The target is a bacterial HicB family antitoxin from a type II toxin-antitoxin system, possibly a single domain of it. Its site combines strands, nearby loop residues and a helical face of hydrophobic and charged side chains.

Target sequence: METLLQVDIEELENGEYLVTSHDLADLIAQGRTVAEALEIAADLARKLYESYKDRELPVPPIFTQSKPLKKASIPVNIP

The binder is a nanobody, which starts as: QVQLVESGGGLVQPGGSLRLSCAASGFTVSNYHMAWFRQAPGKEREGVSWLSRSGGYTTYVDSVKDRFTISRHNANNTVYLQMNMLKPEDTAIYYCAATRGSYMSRLDDFWAYWGQGTQVTVSS

A model of the two together, with the target as the first chain:
Amino acid sequence: METLLQVDIEELENGEYLVTSHDLADLIAQGRTVAEALEIAADLARKLYESYKDRELPVPPIFTQSKPLKKASIPVNIP
Amino acid sequence: QVQLVESGGGLVQPGGSLRLSCAASGFTVSNYHMAWFRQAPGKEREGVSWLSRSGGYTTYVDSVKDRFTISRHNANNTVYLQMNMLKPEDTAIYYCAATRGSYMSRLDDFWAYWGQGTQVTVSS
């Protein structure tokens, strides 16, 4: 199943990017670019799901919801 | 070799303050995500406070918000937890944790390096 995680992205003073989510309070990711931070956040979300299951913790609702992706924005680097 | 050594724990009356120290060796604290966790008797270990690498972001569990402050002092390679307005429910062993990985999670299973802990007791 694929789910959509809503995230907030903040540029930090050191030029890196912080990704957090109201859907998943345990998720905090930081990367050198927006693209890297989003990749890290997606991988962390999957690993958090595995941890909740392995520890028999309540699984956050975002993991049991299925919402179709209809539109998205993709960052494009134009040389 | 990476090591974290906590200090500054002790017995304090309710309403009092303590400052915990986490001295790091084998790495530079500003290059690591740093956190404080605590474990009360008979309870699971829970996250208390988190500090992103380079100090750009801090957050706290709701129960300590506005009472605890995490900070980093690069000159002595040490992370602090200033604990004010202490309550009996803050009684626990406090652990410093670090990770260099890309993740900074509130769950303890994502943290690679741990200190041995320092006891904080809040009691009359």

Numbering is sequential along each chain, not by an antibody scheme. All structures are computed, and each reported shift in binding is a prediction model's assessment of the interface, not a measurement. Every round makes changes to the binder's parent sequence, the best design so far.

What happens with Ser52Gly + Gly56Ser + Ser102Leu + Ser105Lys? In CDR2, Ser52 hydrogen-bonds to target Gln30 and Gly56 grazes target Leu12. In CDR3, Ser102 rests on target Ile40, and Ser105 brushes target Asp26, Ile28, Leu44 and Leu48. Predicted affinity falls, and the parent sequence stays. The model cannot place the variant reliably. A lost hydrogen bond or crowding by lysine could be responsible, but no change is isolated.

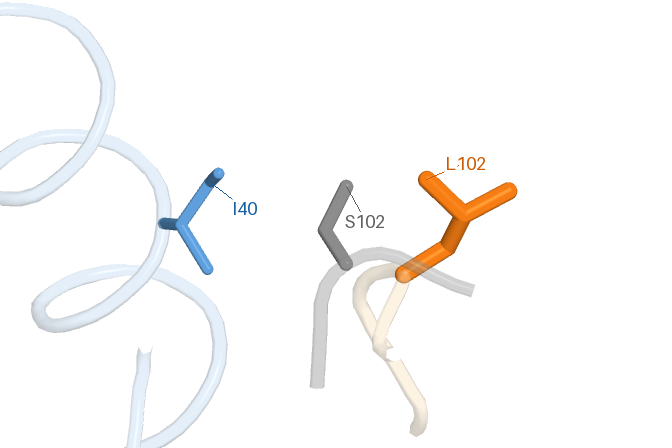
Ser102Leu near target Ile40, overlaid on the earlier pose, with the old side chain gray, the new one orange and target residues blue. These views use one predicted model apiece and draw its polar contacts as dashes; a bond that most other predictions lack is treated as absent in the text.

How does Asp109Thr fare? Asp109, in CDR3, hydrogen-bonds to target Ser51 and forms a salt bridge with target Arg55. The change is predicted to be neutral and is not kept. Threonine only skims both partners, and binder Ser54 leaves target Asn14. The negative charge at 109 appears dispensable, perhaps because binder Asp108 also pairs with Arg55.

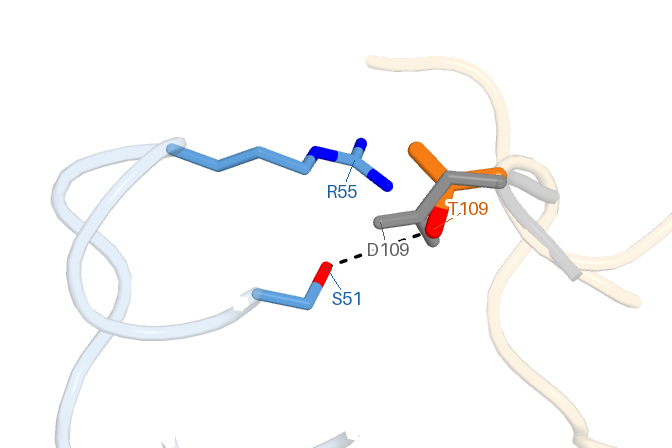
Asp109Thr beside target Ser51 and Arg55.

What does Ser105Ile do? The serine lies in light contact with target Asp26, Ile28, Leu44 and Leu48. The variant is predicted to bind worse and is dropped. No dependable pose emerges. Although the surroundings are largely hydrophobic, they may leave too little room for a branched side chain.

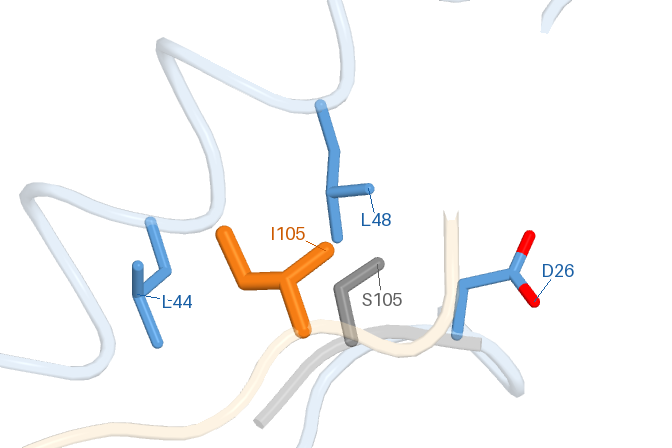
Ser105Ile with target Asp26, Leu44 and Leu48.

What comes of Arg53Tyr + Met104Tyr + Ser105Arg + Asp109Trp? Arg53, in CDR2, forms a salt bridge with target Glu16, while Met104, in CDR3, lies against target Ile28 and pairs with its backbone. Ser105 and Asp109 sit as before. The calculation disfavors the set, so it is discarded. The binding geometry becomes uncertain. Added bulk at 105 is a suspect again, though any of the changes could contribute.

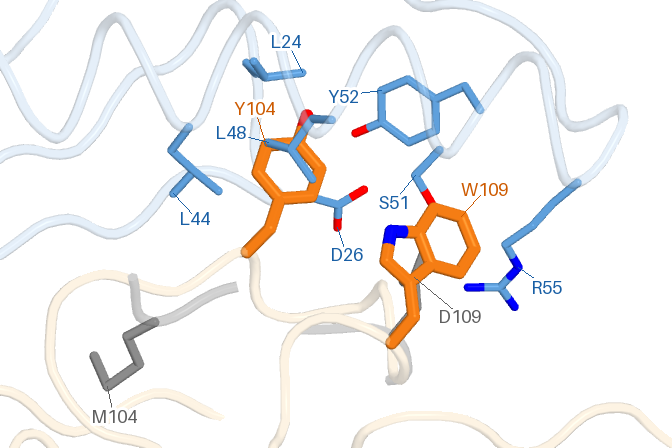
Met104Tyr + Asp109Trp overlaid on the earlier pose, with target residues including Asp26, Leu44, Ser51 and Arg55.

What is the effect of Ser52Met? The serine's contact is its hydrogen bond to target Gln30. Predicted affinity rises, and this becomes the parent sequence. Methionine spreads over target Leu18, Ile28, Ala29 and Gln30, while binder Ser54 takes up hydrogen bonding to Gln30 and binder Tyr103 reaches Ala29. Covering the strands' nonpolar surface seems to outweigh the losses, which include Arg53's salt bridge and Tyr103's hydrogen bond to target Asp43.

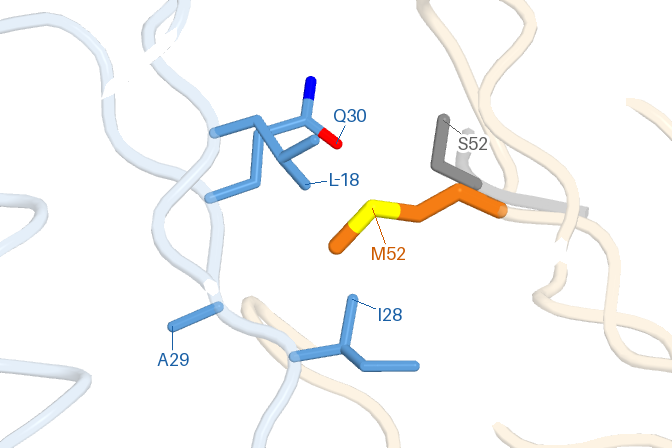
Ser52Met with target Leu18, Ile28, Ala29 and Gln30.

Where does Leu107Phe lead? Leu107, in CDR3, sits against target Asp26, Leu48 and Tyr52. By the model, the variant is less likely to bind, and leucine stays. The ring gives up Asp26 and extends to target Ser51, Arg55 and Leu57. Binder Arg53 and Tyr103 regain polar contacts, but Met52 leaves target Ile28 and Ser105 loses a hydrogen bond to Asp26's backbone. The larger side chain may lever the binder away from the strand edge.

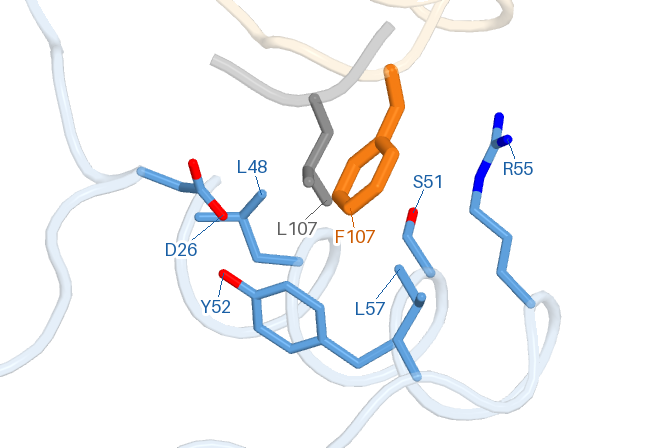
Leu107Phe among target Asp26, Leu48, Ser51, Tyr52, Arg55 and Leu57.

How does the model judge Asp109His? The aspartate bonds to target Ser51 and lies against target Arg55 in a salt bridge. Predicted affinity holds about level, and the parent sequence stands. Histidine touches and hydrogen-bonds to both residues, apparently an even trade for the charge pair.

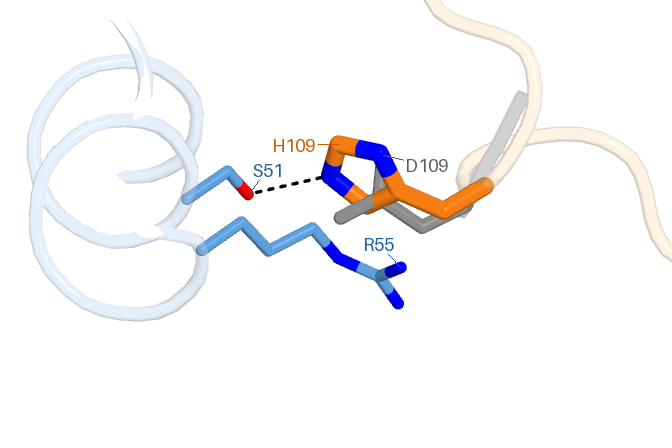
Asp109His next to target Ser51 and Arg55.

And Asp109Asn? This replaces the same aspartate, the partner of target Ser51 and Arg55, with an amide of similar shape. The change is predicted to be beneficial and is carried forward. Asparagine hydrogen-bonds to both and still rests on Arg55. It may keep aspartate's fit at a lower cost of shedding water, though the contacts do not explain its edge over histidine.

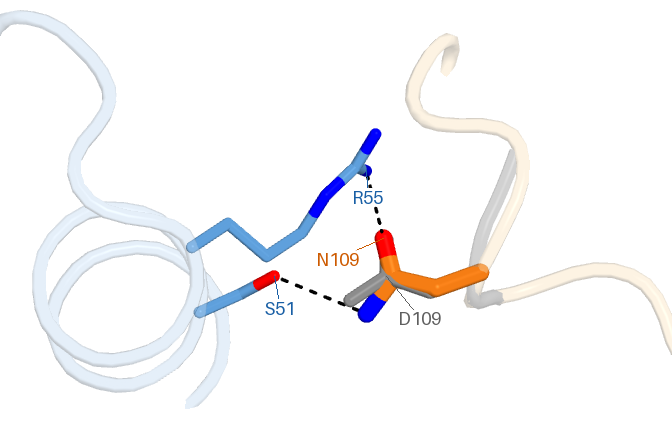
Asp109Asn beside target Ser51 and Arg55.

What follows from Ser105Met? In this parent sequence, the serine hydrogen-bonds to the backbone of target Asp26. Predicted affinity falls sharply, and the change is rejected. The model finds no convincing arrangement for the complex. Flexible methionine fails as branched isoleucine does, suggesting that size is the obstacle.

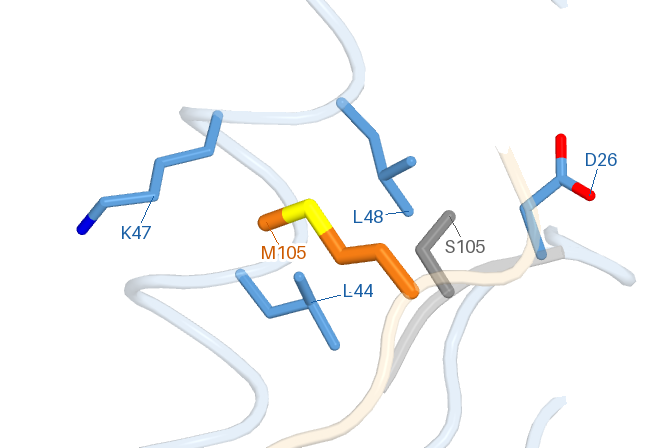
Ser105Met with target Asp26, Leu44, Lys47 and Leu48.

What about His33Asn + Ser102Gln + Met104Ile + Ser105Ala? His33, in CDR1, now has no stable target contact. Ser102 pairs backbones with target Gln30 and touches target Ile40, Met104 pairs with and rests on target Ile28, and Ser105 bonds to target Asp26. The calculation favors the combination, which becomes the parent sequence. Gln102 and Ile104 preserve those contacts, Asn33 stays clear, and Ala105 brushes Asp26, Leu44 and Leu48. Binder Arg106 shifts its packing from target Ala25 to Ile28. Isoleucine's preference for strand conformations might steady the pairing, but credit belongs to the group.

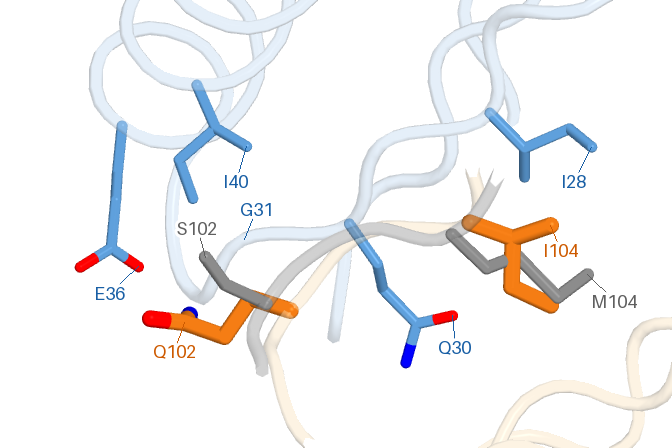
Ser102Gln + Met104Ile along target Ile28, Gln30, Gly31, Glu36 and Ile40.

What does Thr99Ser bring? Thr99, early in CDR3, makes no lasting contact with the target. The calculation is indifferent, and the change is not adopted in this round. Serine makes no contact either, so the missing methyl group probably matters little.

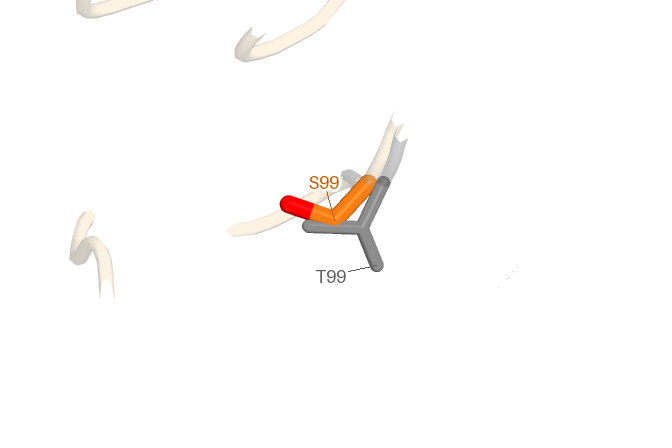
Thr99Ser, with no target residue close enough to draw.

How does Tyr57Phe compare? This CDR2 tyrosine lies on target Leu18 and Ile28. The variant is predicted to bind about as well, and tyrosine remains. Phenylalanine covers the same pair, which suggests that the ring does the work and the hydroxyl adds little.

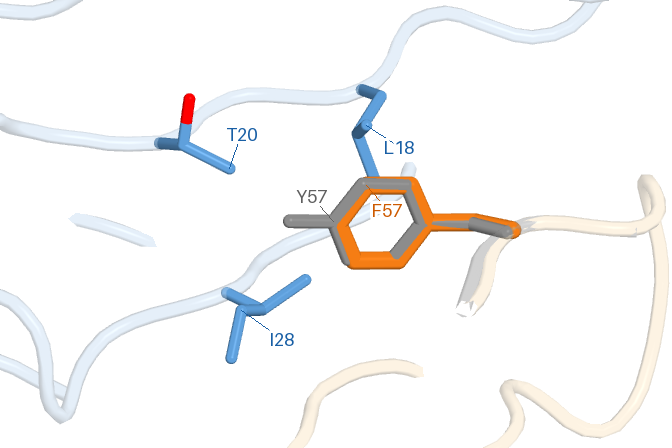
Tyr57Phe with target Leu18, Thr20 and Ile28.

What happens under Met52Ser + Gln102Ser + Ala105Ser + Asn109Asp? All restore starting residues. Met52 currently touches target Gln30, Gln102 contacts Gln30 and Ile40, Ala105 grazes Asp26, Leu44 and Leu48, and Asn109 bonds to Ser51 and Arg55. The variant is predicted to bind much worse and is set aside. Ser52's hydrogen bond and the salt bridges of Arg53 and Asp109 return, but binder Ser54 loses a bond to Gln30 and Arg106 leaves target Ile28. Undoing the earlier gains at 52 and 109 probably contributes, despite the extra charge pairs.

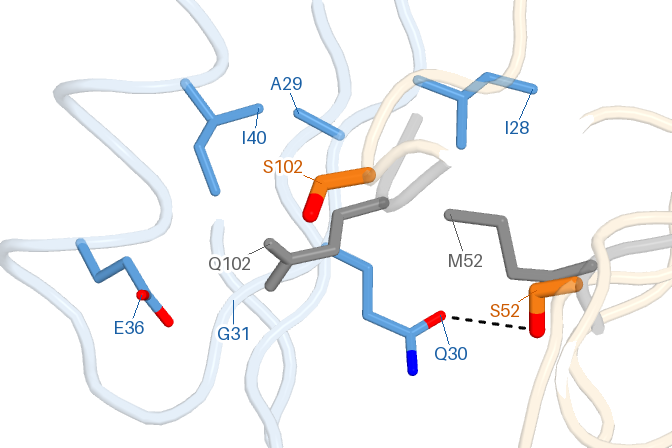
Gln102Ser + Met52Ser near target Ile28, Ala29, Gln30 and Ile40.

What results from Ser54Gly + Tyr103Phe + Asp108Glu + Phe110Val? Ser54 hydrogen-bonds to target Gln30. In CDR3, Tyr103 covers target Ala29, Ile40 and Leu44, Asp108 pairs with Arg55, and Phe110 lies on Lys47, Leu48 and Ser51. Predicted affinity falls steeply, leaving the parent sequence in place. No trustworthy pose is found. Removing the Ser54 hydroxyl or the Phe110 ring could weaken the interface, but the causes cannot be separated.

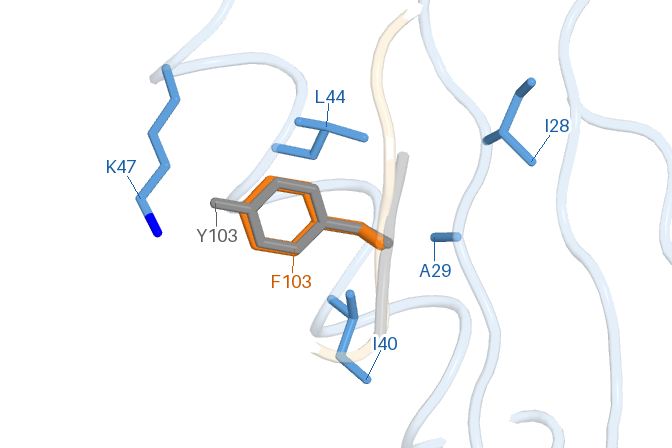
Tyr103Phe with target Ile28, Ala29, Ile40, Leu44 and Lys47.

How do Gln102Ser + Ile104Leu + Ala105Ser + Asn109Asp fare together? Gln102 and Ile104 pair with the backbone of target Gln30 and Ile28, Ala105 sits by Asp26, and Asn109 bonds to Ser51 and Arg55. The set is predicted to be strongly deleterious and is not kept. Backbone pairing survives, Ser105 bonds to Asp26, Asp109 regains its salt bridge, and binder Ser54 reaches target Glu16. These contacts do not explain the loss, which occurs even with Met52 retained.

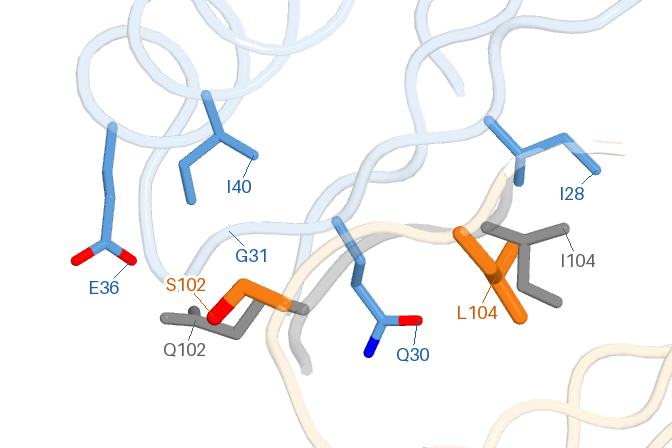
Gln102Ser + Ile104Leu along target Ile28, Gln30 and Ile40.

What does the model make of Tyr103Asp? The ring rests on target Ala29, Ile40 and Leu44. The variant is far less likely to bind, by the model, so tyrosine stays. Aspartate still touches Ile40 and Leu44 and gains a salt bridge with target Lys47, but sits close to the negative target Asp43. Repulsion and poorer hydrophobic cover probably overwhelm the new charge pair.

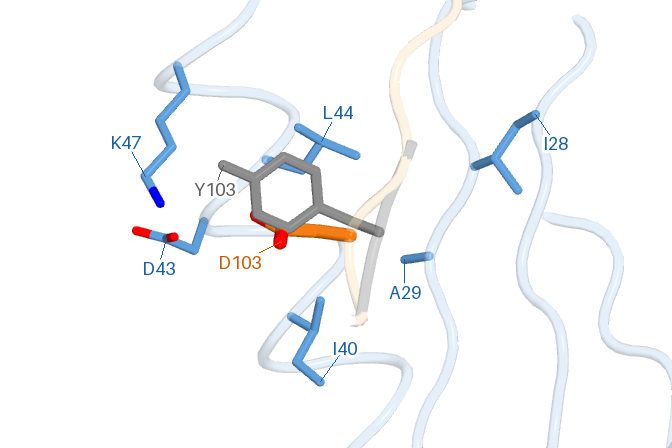
Tyr103Asp among target Ala29, Ile40, Asp43, Leu44 and Lys47.

What is the outcome of Met34Val + Arg53Asn + Thr99Ser + Leu107Val? Met34, in CDR1, has no persistent target contact, nor at this stage do Arg53 and Thr99. Leu107 touches target Asp26, Leu48 and Tyr52. The variant is predicted to bind better and becomes the parent sequence. Only Val107 among the new residues meets the target, and lightly. Binder Gln102 gains a hydrogen bond to target Gln30's backbone, while Tyr103 leaves Ala29. Less bulk at 107 may let the loop settle, consistent with the phenylalanine result, but valine is not tested alone.

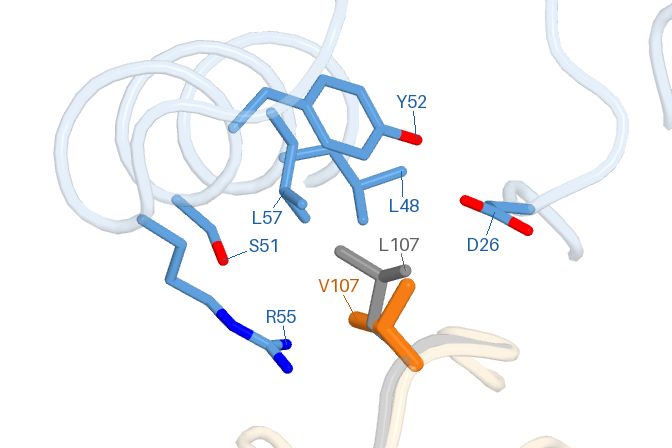
Leu107Val near target Asp26, Leu48, Tyr52 and Arg55.

What does Arg106Met do? This CDR3 arginine hydrogen-bonds to the backbone of target Ala25, pairs backbones with Asp26, and lies against Asp26 and Ile28. The calculation strongly disfavors the change, and arginine is retained. Methionine keeps the pairing and packing but loses the Ala25 bond. Binder Gln102 also loses its added bond, although Ser54 gains bonds to target Asn14 and Glu16. Arginine's polar, positive tip probably anchors the binder beside this acidic loop.

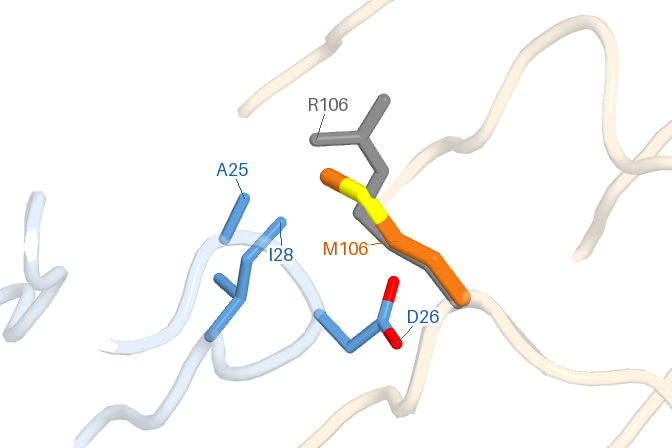
Arg106Met with target Ala25, Asp26 and Ile28.

How does Ser54Asp turn out? The serine hydrogen-bonds to target Gln30 through both side chain and backbone. Predicted affinity falls, and the change is dropped. Aspartate keeps the backbone bond and reaches target Asn14, but gives up the side-chain bond to Gln30 and approaches target Glu16. That loss and the like charges are plausible causes.

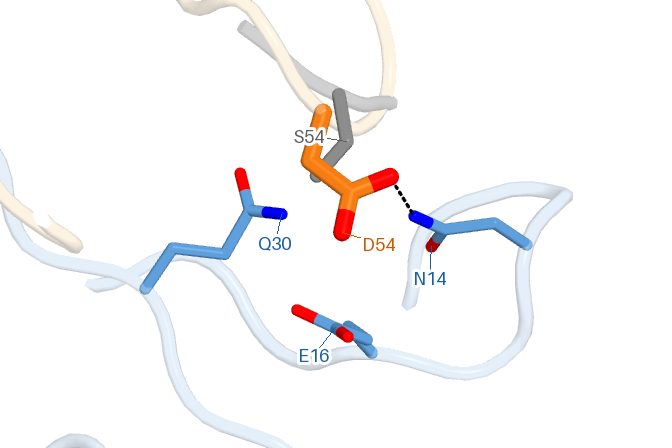
Ser54Asp near target Asn14, Glu16 and Gln30.

The best design overall carries His33Asn + Met34Val + Ser52Met + Arg53Asn + Thr99Ser + Ser102Gln + Met104Ile + Ser105Ala + Leu107Val + Asp109Asn. It has a confidently modelled interface and is predicted to bind far better than the starting nanobody.

Its sequence is: QVQLVESGGGLVQPGGSLRLSCAASGFTVSNYNVAWFRQAPGKEREGVSWLMNSGGYTTYVDSVKDRFTISRHNANNTVYLQMNMLKPEDTAIYYCAASRGQYIARVDNFWAYWGQGTQVTVSS

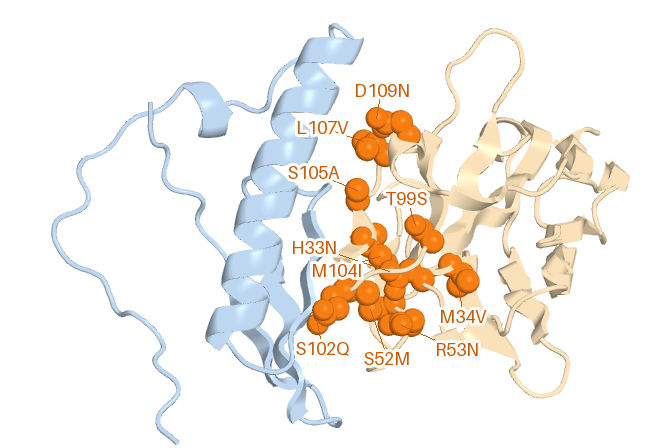
The final complex, with the target pale blue, the binder pale orange and side chains that differ from the start as orange spheres.

What does this target want from a binder? The predictions favor a CDR3 whose backbone at 102, 104 and 106 pairs with target Gln30, Ile28 and Asp26. Arg106 adds an anchor to target Ala25, while glutamine at 102 and isoleucine at 104 are supported only as part of a group. Against the helix, the favored design sets aromatic rings at 103 and 110, with Asp108 and a neutral asparagine at 109 facing target Arg55. In CDR2, the predictions favor methionine at 52, a small uncharged hydrogen-bonding residue at 54, and either tyrosine or phenylalanine at 57.

They favor keeping 105 as small as alanine or serine and 107 modest and aliphatic. They disfavor bulk at those positions, removal of Arg106's polar tip, and negative charge at 54 or 103, near target Glu16 and Asp43, even when it brings a new hydrogen bond or salt bridge.